Engineer: The site on this glycine cleavage system transcriptional repressor, from Gammaproteobacteria, is mostly beta strand, with greasy side chains lying among polar and charged ones. How does a small helical binder cover the first kind without stranding the second?

The target sequence, possibly a single domain, is: MKQDLVITFIGSDRPGIVQDMSQRVTAHGGNWLESQMTRLAGKFAGVARVSVSEPGFEALVQDLNAIPGMTFILDAPEKVVEDLRASAFSLNIVGPDRPGILAEITSALAEQGVNLVDLTTEVGPAPMTGVLTFFAEVAILVPAETEMETVHAQLNRISDDLGVDIHSDSGEMSAP

The starting binder, 63 residues long, is: SRRVFKAYWRILRELLRSGLSVGEIEAIFRSIFRARREASTEREFFSLIERILRENGLDFFRQ

Modelled complex:
Amino acid sequence: MKQDLVITFIGSDRPGIVQDMSQRVTAHGGNWLESQMTRLAGKFAGVARVSVSEPGFEALVQDLNAIPGMTFILDAPEKVVEDLRASAFSLNIVGPDRPGILAEITSALAEQGVNLVDLTTEVGPAPMTGVLTFFAEVAILVPAETEMETVHAQLNRISDDLGVDIHSDSGEMSAP
Amino acid sequence: SRRVFKAYWRILRELLRSGLSVGEIEAIFRSIFRARREASTEREFFSLIERILRENGLDFFRQ
């Protein structure tokens, strides 16, 4: 998985320094995405954004720091941390069909700060009663700092308020 | 983001123009990167940058 790395560098200007930096980035499977650099106040200095796969990150950092006469200051990849802080869940929602039911469900989820990623719906008669029944499978993203007990309580409240059954796929309860 | 990247470039140039040593610039950027991890929003981050720079006698960065 590739991550964006911000590199700040300062040091002695010398022929081939940009080529040297670029070649080391490439050798570790990285790409220059953008950069700004100049000679200023007797130094060569700049900032660069580079994509690099996570296994190559530490090796690249070590290699760059080995360039004599240069100081590198690197920002840790934020996107890796942000990606790990959100969880995706599947919800199965079943209830009597009525006008506006989907809007009611999506509004209730939004009020709880839950991001809707994907939605599949259908309507059909219930096997036992023949009553038109609403079915939905909803993919949601939940922030990592949200306690799952809080999410379940909110879903139970929505279930009660709207008169629908909501089942979450936690993997433990319904996994084959 | 592009806005944060442009801010880093501006800050680096202003620090160099201020005559700071490489070590001083390194310390400031380490503080800025720590603030990046602590800030909840970009606006909060830029406010923290302003504070870090003022603590080092520099007043060129405004949101």

Analyst: Every structure and binding change here comes from computation, with nothing measured at the bench. The binder's first helix lays F5, Y8, W9, L12 and L16 across the strands, and its second adds V22, I25, F29 and F33. Each variant is compared with the parent, the best design so far.

Engineer: What does R3W do, near the start of the binder's first helix?

Analyst: Predicted affinity rises, and this becomes the parent. Neither arginine nor tryptophan holds a steady target contact here, so the cause is unclear. Nearby, binder R2 gains a salt bridge to target E34, though it also approaches the like-charged R49, and binder F5 reaches target Q36.

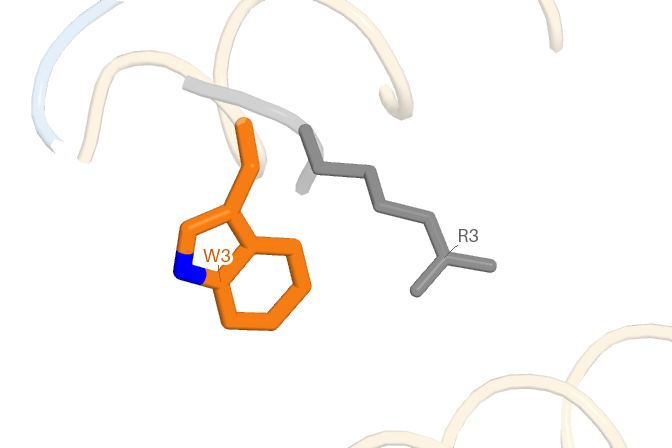
R3W, with the old side chain gray and the new one orange, laid onto the new pose; target residues would be blue, but none is near enough to draw. Each close-up shows one of several predicted models, with close polar atoms joined by dashes; only those that persist from model to model count as bonds in the text.

Engineer: And F5M, in the same helix?

Analyst: Computed binding is essentially unchanged, so the parent stays. Methionine keeps the ring's contacts with target E34, V47, A48 and R49, gives up S35 and Q36, and adds V6. A flexible hydrophobic chain can apparently stand in for the ring.

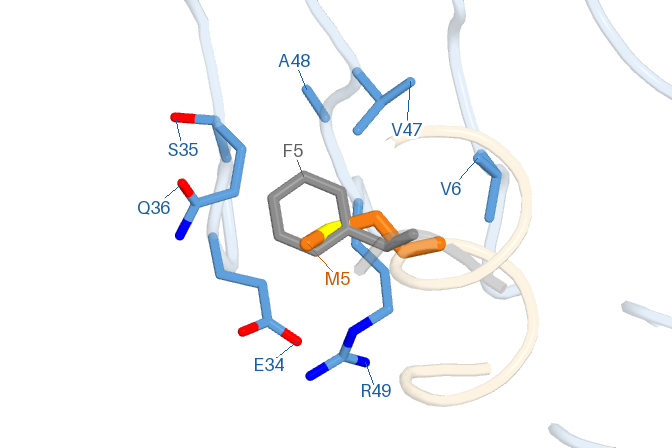
F5M among target V6, E34, Q36, V47 and R49.

Engineer: Suppose R17E in the first helix comes with F33Y and R36L in the second.

Analyst: Predicted affinity falls sharply, and the binder has no reliable placement. In the parent, binder R17 rests on target L40, F33 covers I73, L74 and D75, and R36 forms salt bridges with D75 and E78. Leucine cannot pair with those acids, a plausible cost, but the blame could lie with any of the swaps.

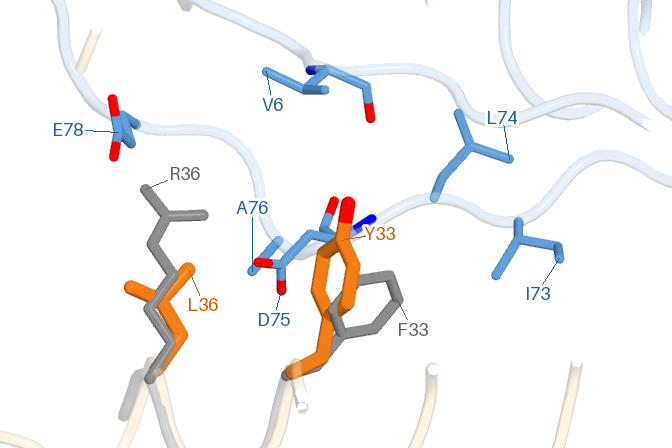
F33Y and R36L laid onto the parent's pose, near target I73, L74, D75 and E78.

Engineer: What about E42L and F46Y in the third helix, plus F61Y in the tail?

Analyst: Computed binding goes up, and all three carry forward into a new parent. None of the old side chains had a steady target contact. Now, in a shifted pose, binder L42 sits against target L84 and L141, Y46 meets V117, and Y61 lies on L116 and hydrogen bonds to its backbone. Leucine suits that greasy patch better than glutamate, and tyrosine supplies a hydroxyl that phenylalanine lacks, though the credit cannot be divided.

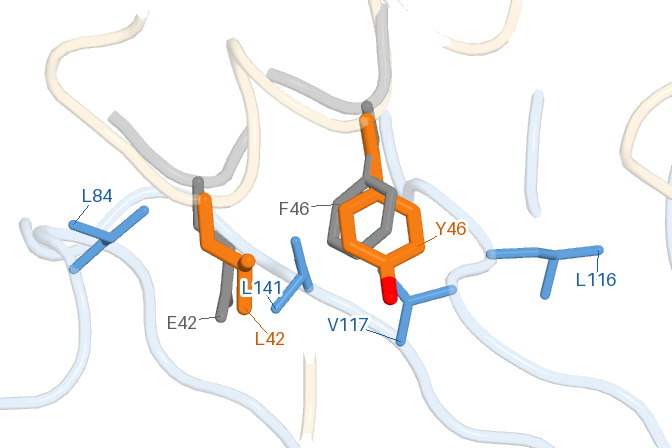
E42L and F46Y near target L84, L116, V117 and L141, with the old binder laid onto the new pose.

Engineer: How does L12A fare, midway along the first helix?

Analyst: It is computed to be strongly unfavorable, leaving no dependable pose. Binder L12 lies against target T8, I10, A45 and G46. Small alanine and glycine leave room for an incoming side chain, and a lone methyl probably cannot fill it.

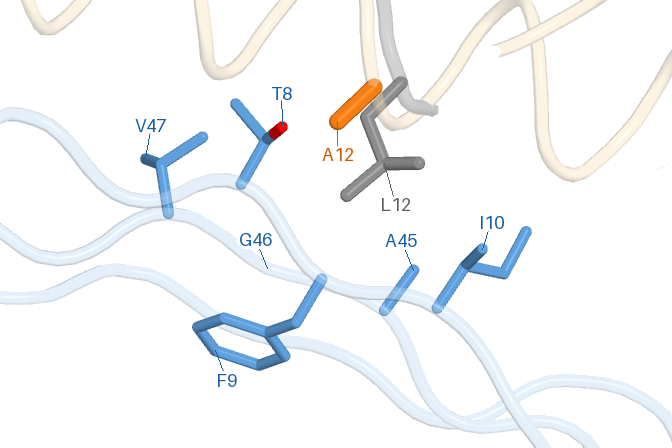
L12A beside target T8, I10, A45 and G46.

Engineer: And R2W, at the binder's N-terminal end?

Analyst: Predicted affinity falls a long way. In this parent, binder R2 only grazes target E34 and R49. Tryptophan brushes those along with F89 and S170, the pose moves, and binder E26 leaves target T71. A bulky ring may fit this charged edge poorly, but such faint contacts hardly explain so large a drop.

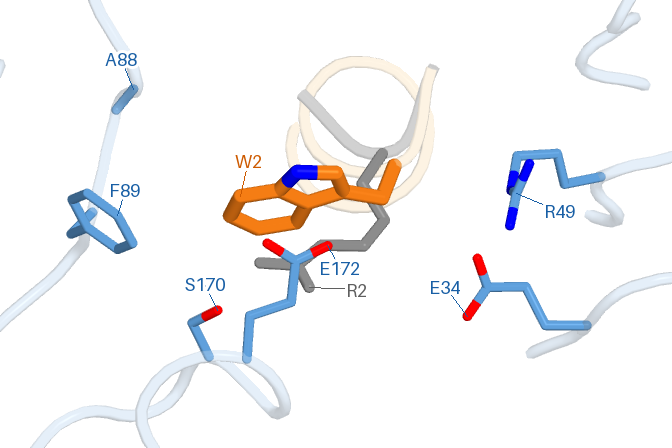
R2W near target E34, R49, F89 and S170.

Engineer: Take R13K, F33Y and Y61F together, from the first helix, second helix and tail.

Analyst: Computed binding goes down steeply. Binder K13 skims target L40 as arginine did, and Y33 keeps its packing while adding a hydrogen bond to target T8. Binder F61, lacking the hydroxyl, loses both the backbone bond and the packing at target L116. That is a likely contributor, though not isolated, and the salt bridge from binder R37 to target D75 also disappears.

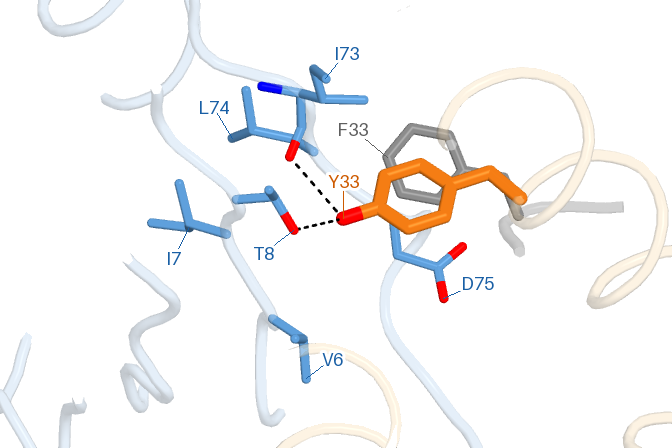
F33Y with target T8, I73, L74 and D75.

Engineer: What happens with F5W and L16V in the first helix and R43P in the third?

Analyst: The set is computed to be very unfavorable. Binder W5 trades target A48 for V6, the shorter V16 keeps target L40 but misses A45, and P43 loses arginine's hydrogen bond to target N115 and its contact with P143. Binder L12 and I25 also come off target I10. Proline may distort the helix, but thinner packing is an equally possible cause.

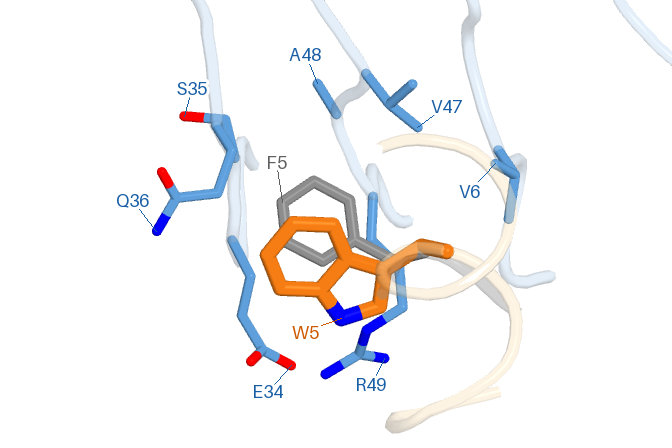
F5W among target V6, E34, Q36, V47 and R49.

Engineer: And R43I alone?

Analyst: Predicted affinity holds about level, and the parent is kept. Isoleucine still touches target N115, without the hydrogen bond or the P143 contact, while binder W3 gains target L141. The arginine's bond seems dispensable.

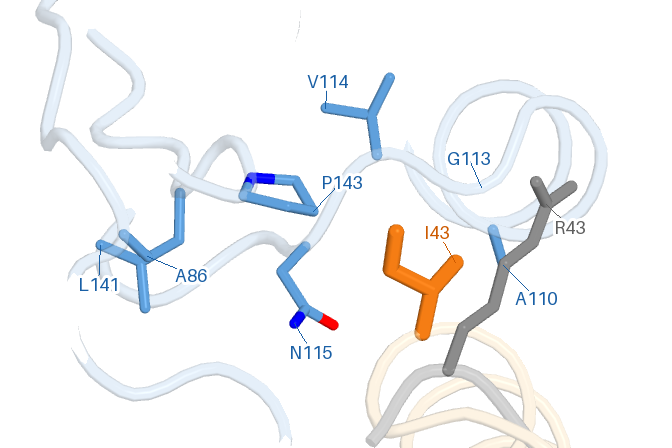
R43I near target N115, L141 and P143.

Engineer: How about S1G at the very tip, with K6Q and L16I in the first helix?

Analyst: Together they make computed binding go down heavily. Binder G1 keeps the backbone bond to target D4 and adds one to E78, while Q6 loses lysine's faint touch on target D118. Binder I16, like valine earlier, holds target L40 but loses A45. Branching close to the backbone may fit badly there, although neither swap at 16 appears alone.

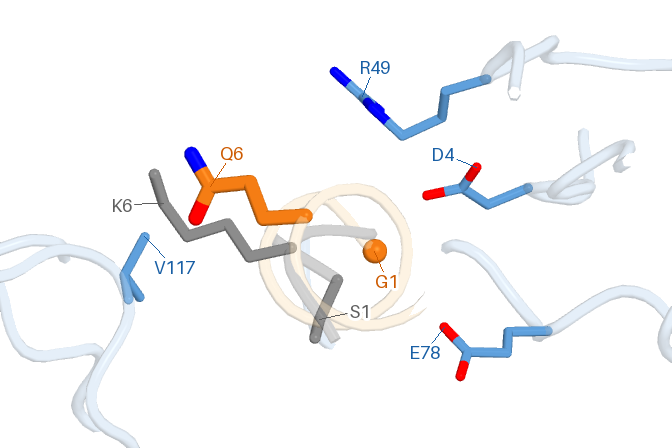
S1G and K6Q near target D4, R49, E78 and V117, with the old binder laid onto the new pose.

Engineer: What does Y8I do in the first helix?

Analyst: Predicted affinity falls markedly. Binder Y8 rests on target V6 and hydrogen bonds to D75. Isoleucine does neither, touching V47 instead, and binder S1 loses its backbone bond to target D4. Tyrosine probably suits this spot because it serves both a greasy neighbor and an acidic one.

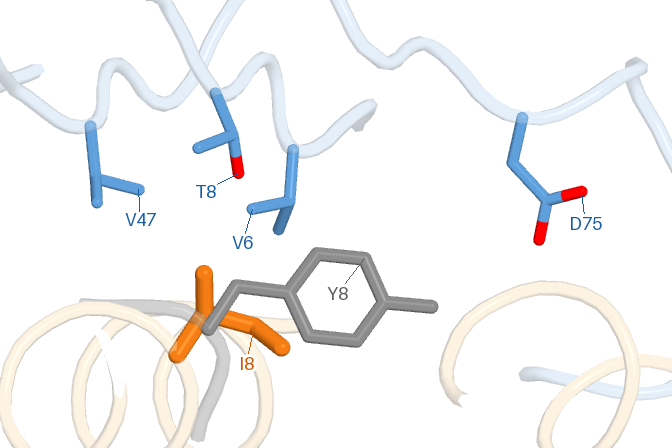
Y8I among target V6, T8, V47 and D75.

Engineer: Back at binder position 12, what about L12N?

Analyst: Computed binding goes down drastically, again with no trustworthy pose. Asparagine is nearer leucine's size, but would put a polar amide against target I10, A45 and G46. Taken with alanine, this suggests the position needs both bulk and hydrophobicity.

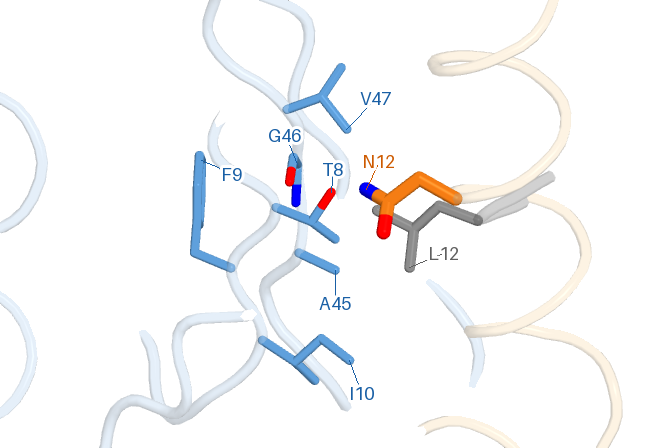
L12N laid onto the parent's pose, beside target T8, I10, A45 and G46.

Engineer: Consider F5L, F29L and Y46F, one in each helix.

Analyst: That combination is computed to be highly unfavorable. Binder L5 loses target S35 and Q36, L29 still meets target T8 and I73, and F46 keeps target V117 and adds L141. Binder S1 also lets go of target D4. Methionine at 5 shed the same contacts harmlessly, so the contacts offer no clear explanation.

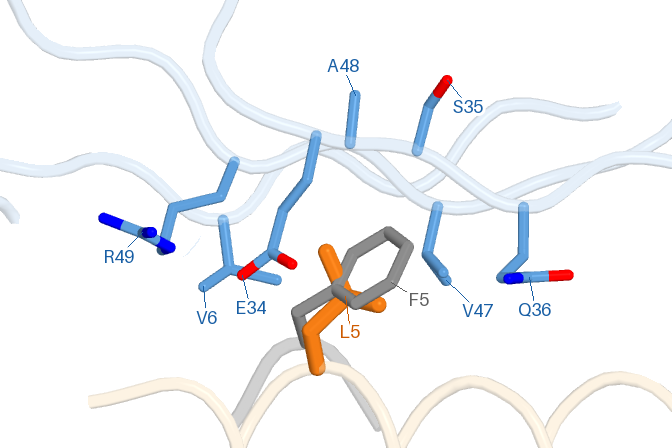
F5L near target E34, S35, Q36, V47 and R49.

Engineer: And R43L, in the third helix?

Analyst: There is no real change in predicted affinity, so the parent stands. Leucine leaves target N115 and P143 for A110. As with isoleucine, this position appears to manage without a charge or a hydrogen bond.

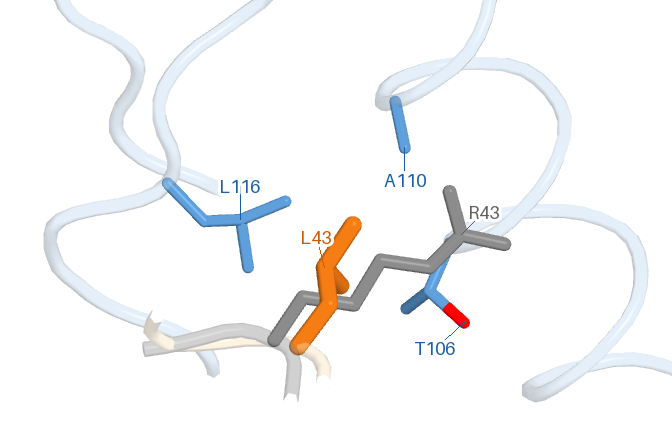
R43L near target T106, A110 and L116, with the old binder laid onto the new pose.

Engineer: What comes of R30W, in the second helix?

Analyst: Computed binding goes down, though not drastically. Binder R30 hydrogen bonds to the backbone of target L74, whereas tryptophan leans on I73. The pose shifts, taking binder L12 off target T8 and binder L16 off target L40. The added packing apparently fails to repay those losses.

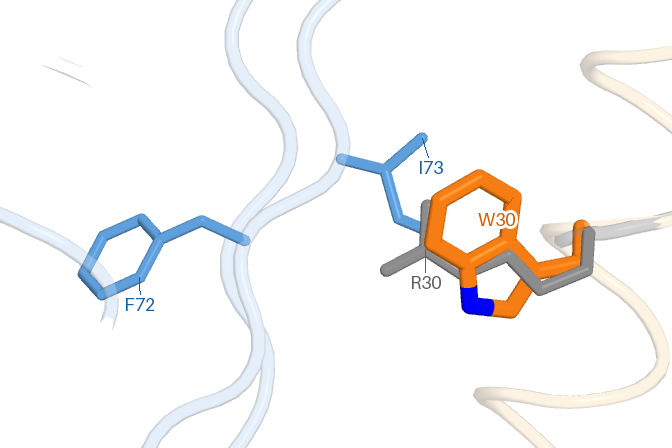
R30W beside target F72 and I73, with the old binder laid onto the new pose.

Engineer: And W3E and L12I in the first helix, with R36L in the second?

Analyst: Predicted affinity falls by a wide margin. In this parent, binder W3 covers target A88, V117 and A139, while glutamate scarcely reaches V117. Binder I12 keeps target T8 and A45 but loses I10 and G46. Binder L36 gives up the salt bridge to target D75, the backbone bond to A76 and the contact with E78. Each loss could matter, and none is isolated.

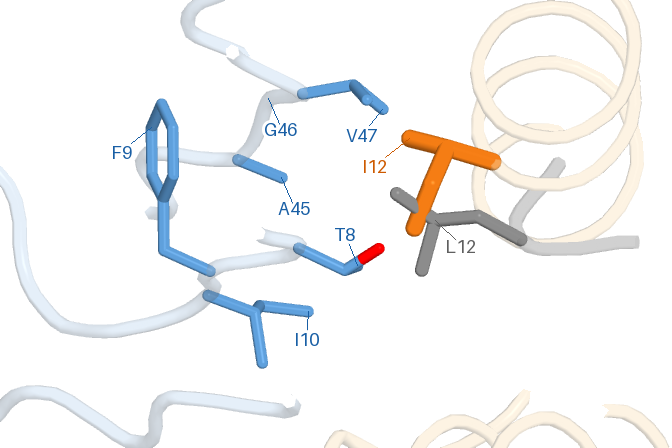
L12I beside target T8, I10, A45 and G46.

Engineer: Which design comes out best overall?

Analyst: The one carrying R3W, E42L, F46Y and F61Y. Its predicted affinity is far above the start's, and its interface is modelled with confidence.

Its sequence is: SRWVFKAYWRILRELLRSGLSVGEIEAIFRSIFRARREASTLREFYSLIERILRENGLDFYRQ

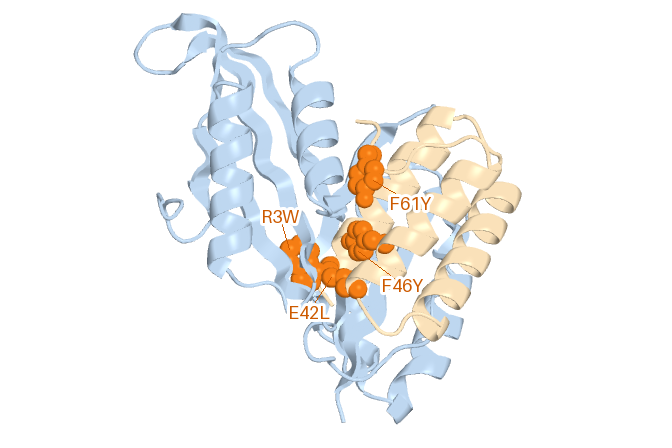
The whole final complex, target pale blue and binder pale orange, with side chains that differ from the start as orange spheres.

Engineer: So what does this target want from a binder?

Analyst: The predictions favor a hydrophobic first helix on the strands, with leucine at binder 12 over target I10, A45 and G46, tyrosine at 8 between target V6 and D75, and phenylalanine or methionine at 5. Binder W9 and F33 pack broadly, though neither is changed alone. The predictions also favor tryptophan at 3 and, as a group, L42, Y46 and Y61, reaching the target's patch around L84, L116, V117 and L141.

At the rim they favor arginine at binder 30 for the target's L74 backbone and, less certainly, at 36 for its acidic D75. Binder 43 accepts arginine, isoleucine or leucine. They argue against small or polar residues at 12, isoleucine at 8, and tryptophan at 2 or 30. Valine or isoleucine at 16 and proline at 43 are suspect too, but only from combined swaps.